Engineer: The starting design is a nanobody against an IS200/IS605 family transposase.

Target: MEYEHKNHSKFLLMYHVIFVCKYRKKILEPLNAELKQTIHDIEKESDFEILEMETDKDHIHMLIKSEPKVSVVSIVRKLKQETTNRLWKSQGNYLKRYYWGEKTLWSDGYFASTIGNVSKEIAEAYIRNQG

Nanobody: QVQLQESGGGLVQAGGSLRLSCAASGTDVSFSVMGWYRQAPGKERELVASIFTRGSTYYADSVKGRFTISRDNAKNTVYLQMNSLKPEDTAVYYCAVIPIPRGLDSAIGDYWGQGTQVTVSS

How does it sit?

Analyst: With both chains numbered sequentially, the binder's CDR2 lies along target residues 51 to 56, hydrogen bonding repeatedly to target E54. CDR3 reaches target H16, I18, R24, F111 and S113, while framework Y37 and L47 rest on target I115. Every structure and outcome here is a model's prediction, with no experiment behind it. Each variant mutates the binder and is compared with the reference, the best design so far.

Engineer: What about F to Y at position 52, R to L at 54 and Y to L at 58, all in CDR2?

Analyst: F52 lies against target E52, M53, E54 and H61, R54 against target E54 and D56, and Y58 against target L51 and L63. Predicted binding is sharply reduced, and no reliable pose emerges. Losing a positive charge beside acidic residues may contribute, but the three effects cannot be separated.

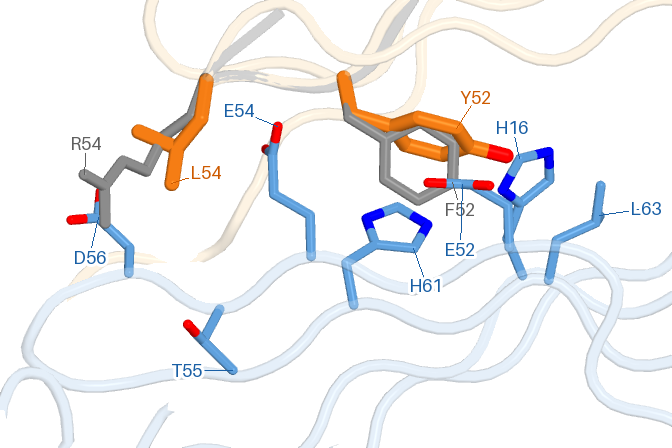
F to Y at 52 and R to L at 54, overlaid on the reference pose near target E52, E54 and D56, with old side chains gray, new ones orange and target residues blue. The close-ups each come from a single predicted structure, whose polar contacts are dashed; the text counts only contacts that most of the models share.

Engineer: And S to T at position 56 with T to V at 57?

Analyst: S56 touches target E52 and hydrogen bonds to target E54, while T57 only grazes target E52. The pair is predicted to improve binding and becomes the reference. T56 keeps serine's bonds, V57 stays peripheral, and binder Y58 gains contact with target E52. Both new residues are beta-branched, which may steady an extended backbone.

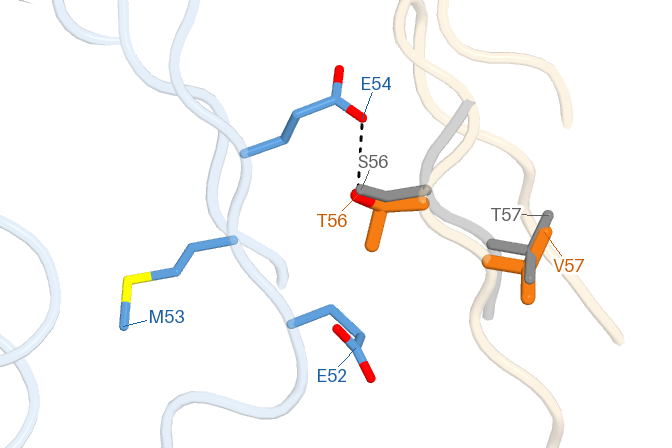
S to T at 56 and T to V at 57, beside target E52, M53 and E54.

Engineer: How about R to S at position 54, I to G at 98 and R to S at 102?

Analyst: R54 now forms salt bridges with target E29 and D56. In CDR3, I98 rests on target H16 and F111, and R102 brushes target R24. The combination is predicted to be strongly deleterious, with no trustworthy pose. Giving up both salt bridges and hydrophobic packing is a plausible cause.

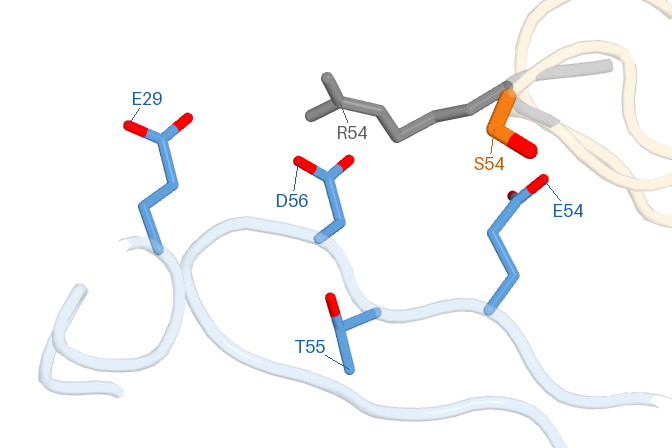
R to S at 54, overlaid on the reference pose near target E29, E54 and D56.

Engineer: What does L to S at position 104 do?

Analyst: This CDR3 leucine touches target Q130. Predicted binding is essentially unchanged, so the reference stays. Serine finds no lasting partner, and binder I108 loses target A123, suggesting that these contacts matter little.

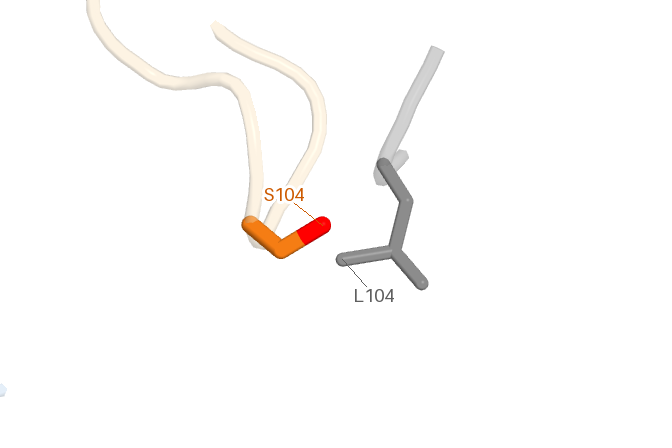
L to S at 104, with the old binder overlaid on the new pose and no target residue close enough to draw.

Engineer: And D to E at position 110?

Analyst: D110, late in CDR3, hydrogen bonds to target S113 and touches target V118. The mutation is predicted to impair binding severely, and the model cannot place the binder reliably. The charge is the same, so the extra methylene may be awkward with the loop as it stands.

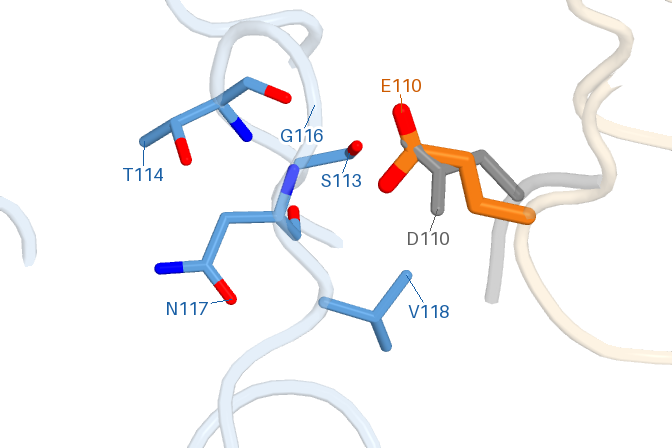
D to E at 110, overlaid on the reference pose near target S113 and V118.

Engineer: What of T to R at position 53, I to L at 98 and I to W at 108?

Analyst: T53 hydrogen bonds to target E54, I98 sits on target H16 and F111, and I108 meets target A123, Y126 and I127. Predicted binding falls steeply, leaving no dependable pose. Arginine and tryptophan may crowd the interface, though no single mutation can be blamed.

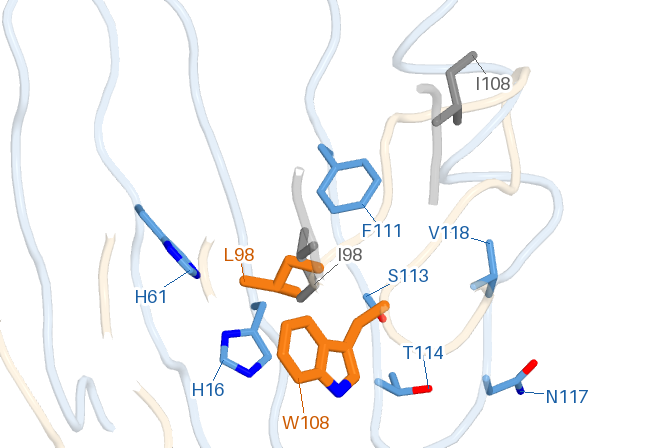
I to W at 108 and I to L at 98, overlaid on the reference pose near target H16, F111 and S113.

Engineer: Suppose S to A at position 106 accompanies D to E at 110?

Analyst: S106, in CDR3, has no regular partner, and D110 has its bond to target S113. This pair is predicted to be highly deleterious, again without a credible pose. Alanine apparently does not offset the glutamate.

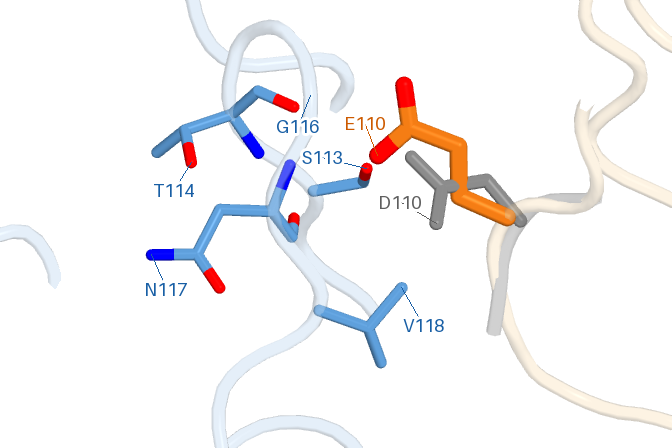
D to E at 110, overlaid on the reference pose beside target S113, T114 and V118.

Engineer: And R to E at position 54 with I to L at 98?

Analyst: R54 pairs with target E29 and D56, and I98 covers target H16 and F111. Predicted binding is greatly reduced, and the placement is uncertain. Glutamate would probably be repelled by that acidic patch, but the leucine may also contribute.

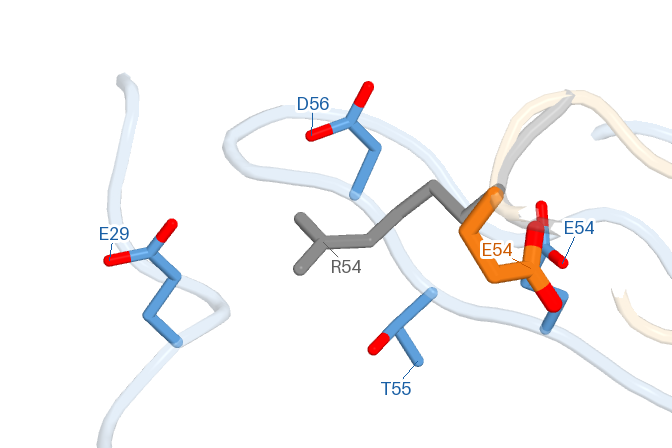
R to E at 54, overlaid on the reference pose near target E29 and D56.

Engineer: What about F to S at position 52 alone?

Analyst: The ring spans target E52, M53, E54 and H61. Serine is predicted to impair binding drastically, and no convincing pose remains. It is probably too small and polar to cover that surface.

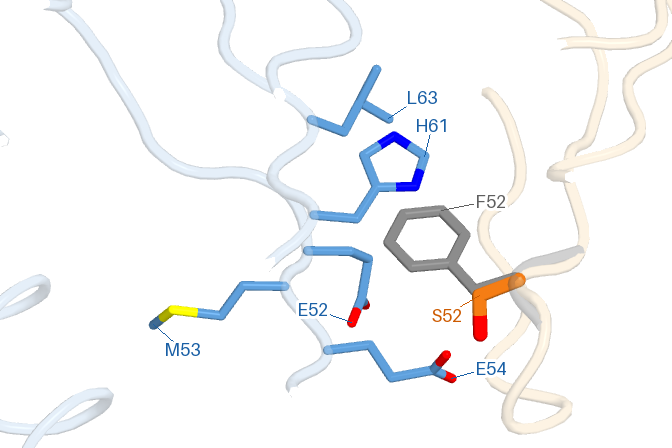
F to S at 52, overlaid on the reference pose near target M53 and H61.

Engineer: How does L to E at position 104 fare with S to A at 106 and D to E at 110?

Analyst: L104 touches target Q130, S106 has no regular partner, and D110 contacts target S113 and V118. The trio is predicted to be beneficial and becomes the reference. E110 keeps the bond to target S113, A106 grazes target I127, and E104 comes just within reach of target R24. The other two mutations fare badly without E104, so it makes the difference in this combination, perhaps by drawing the loop toward that positive charge.

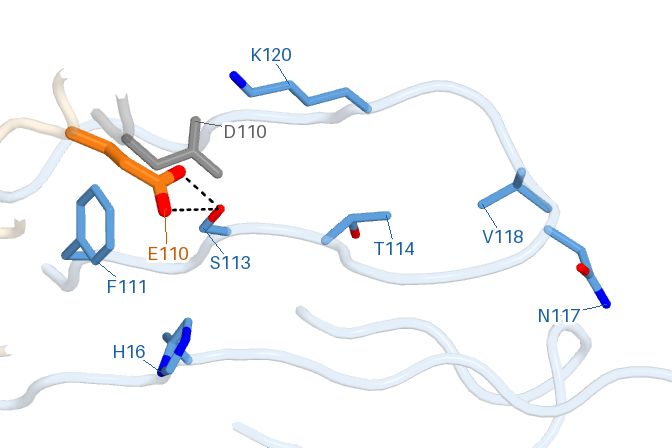
D to E at 110, with target H16, F111, S113 and K120.

Engineer: And T back to S at position 56?

Analyst: T56 touches target E52 and hydrogen bonds to target E54. Predicted binding is reduced, so threonine stays. Serine keeps the bonds but loses target E52, suggesting that the methyl group adds useful packing.

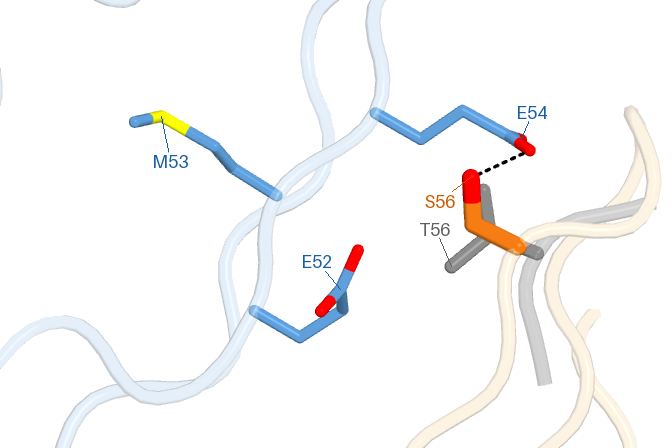
T to S at 56, beside target E52, M53 and E54.

Engineer: What about R to S at position 102 by itself?

Analyst: R102 has no persistent target contact in this reference. Predicted binding is improved, and the serine is carried forward. It only skims target R24, so the benefit may come from removing a positive charge near that arginine.

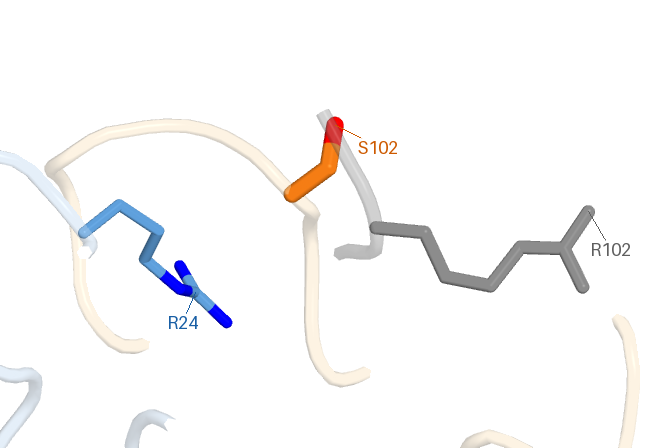
R to S at 102, near target R24.

Engineer: And F to R at position 52, D to W at 105 and A to I at 106?

Analyst: F52 covers target E52, M53, E54 and H61, while neither CDR3 residue has a steady partner. The set is predicted to impair binding heavily, with no reliable pose. Losing the ring could suffice, as the serine variant suggests, but the added CDR3 bulk may matter too.

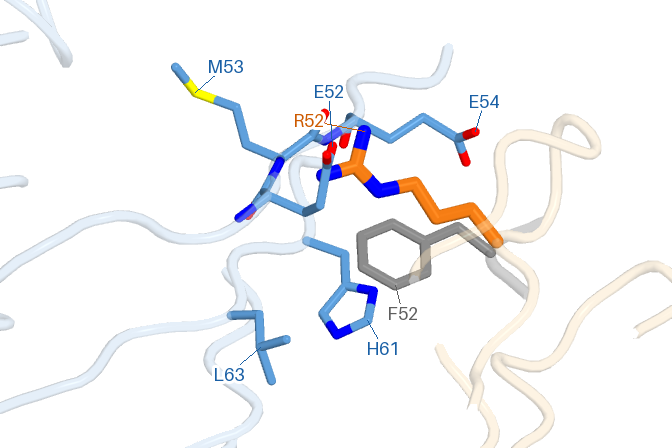
F to R at 52, overlaid on the reference pose near target E52, E54 and H61.

Engineer: What happens with I to T at position 108?

Analyst: Here I108 makes only glancing contact with target F111. Threonine is predicted to improve binding and joins the reference. It settles against target F111, binder A106 reaches target V20, and binder E104 gains contact with target Y23 and a backbone hydrogen bond to target S107. The smaller side chain may let the whole loop sit closer.

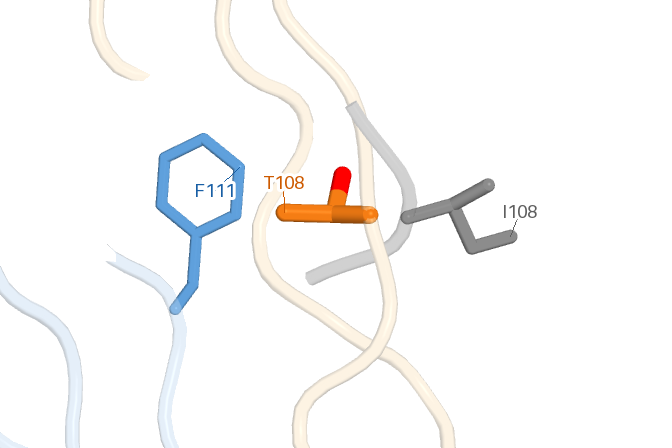
I to T at 108, beside target F111.

Engineer: And P to E at position 101?

Analyst: This CDR3 proline rests on target I18, and its backbone hydrogen bonds to target R24. The mutation is predicted to be deleterious and is dropped. The backbone bond survives, and binder A106 and A107 gain contacts, but position 101 leaves target I18 and binder E104 loses its bonds to target Y23 and S107. Proline's rigidity probably helps shape the loop.

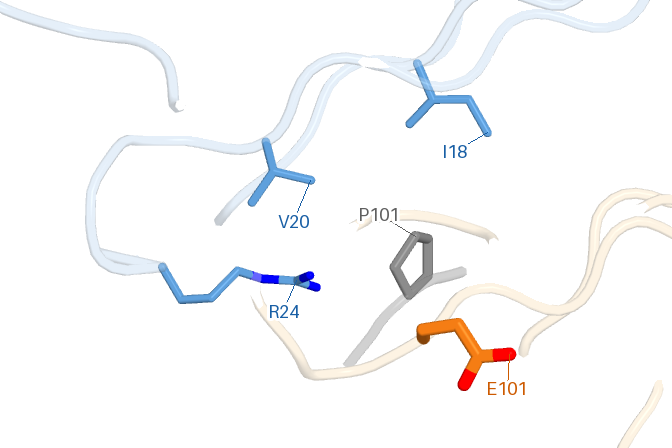
P to E at 101, with target I18, V20 and R24.

Engineer: How about M to S at position 34, S to G at 102 and T to I at 108?

Analyst: M34, in CDR1, has no steady target contact, S102 skims target R24, and T108 rests on target F111. Predicted binding is much reduced. The mutated positions keep similar contacts, and binder I100 gains target I18. However, binder T56 loses target E52, P101 loses target I18, and E104 loses its bond to target S107. Undoing the threonine probably contributes, and the other mutations might loosen the loops.

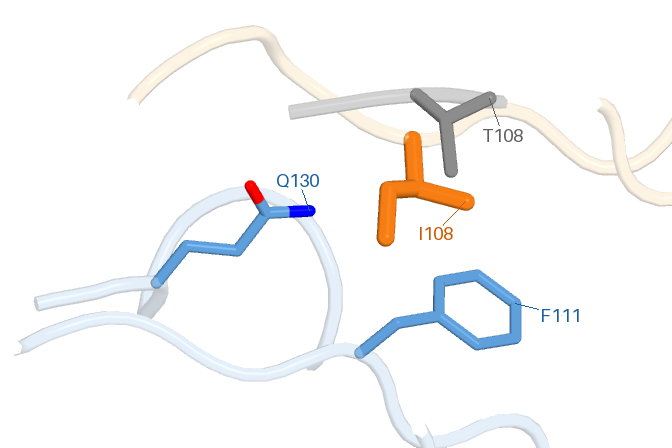
T to I at 108, with target F111 and Q130.

Engineer: What does F to Y at position 52 do alone?

Analyst: F52 still lies across target E52, M53, E54 and H61. Tyrosine is predicted to impair binding, so phenylalanine stays. It touches the same residues, so the contacts do not explain the loss. Burying a hydroxyl may be costly.

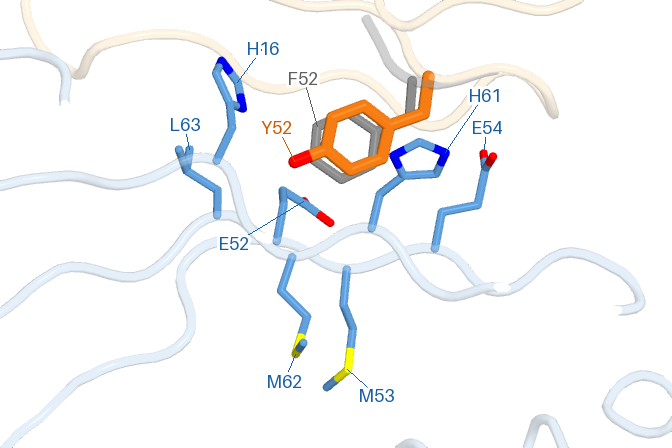
F to Y at 52, among target E52, M53, E54 and H61.

Engineer: And Y to W at position 58?

Analyst: Y58 lies on target M14, L51, E52 and L63. The swap is predicted to be neutral, and the reference stands. Tryptophan keeps those partners, and binder S102 gains a backbone hydrogen bond to target R24. This mostly hydrophobic patch seems to accept either ring.

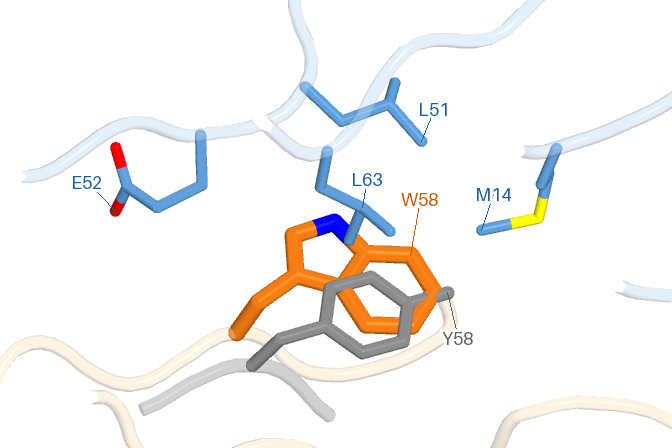
Y to W at 58, with target M14, L51, E52 and L63.

Engineer: Which design comes out best overall?

Analyst: The reference carrying T56, V57, S102, E104, A106, T108 and E110. Its predicted binding is far better than the starting design's, and its interface is modelled with confidence.

Its sequence is: QVQLQESGGGLVQAGGSLRLSCAASGTDVSFSVMGWYRQAPGKERELVASIFTRGTVYYADSVKGRFTISRDNAKNTVYLQMNSLKPEDTAVYYCAVIPIPSGEDAATGEYWGQGTQVTVSS

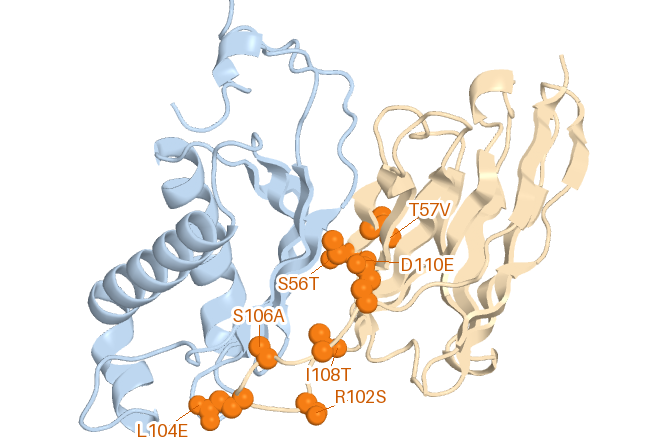
The whole final complex, with the target pale blue, the binder pale orange and side chains that differ from the start as orange spheres.

Engineer: So what does this target want from a binder?

Analyst: In CDR2, the predictions favor phenylalanine at 52 against target M53 and H61, threonines at 53 and 56 bonding to target E54, and tyrosine or tryptophan at 58 over target L51 and L63. Arginine at 54 suits target E29 and D56, and isoleucine at 98 suits target H16 and F111, though neither is mutated alone.

In CDR3, they favor proline at 101 on target I18, serine at 102 and glutamate at 104 near target R24, and a compact threonine at 108 on target F111. Glutamate at 110 bonds to target S113, but fares well only in variants that also carry E104 and A106.

They argue against serine or tyrosine at 52, serine at 56, glutamate at 101, arginine at 102, isoleucine at 108 and, less certainly, losing the positive charge at 54.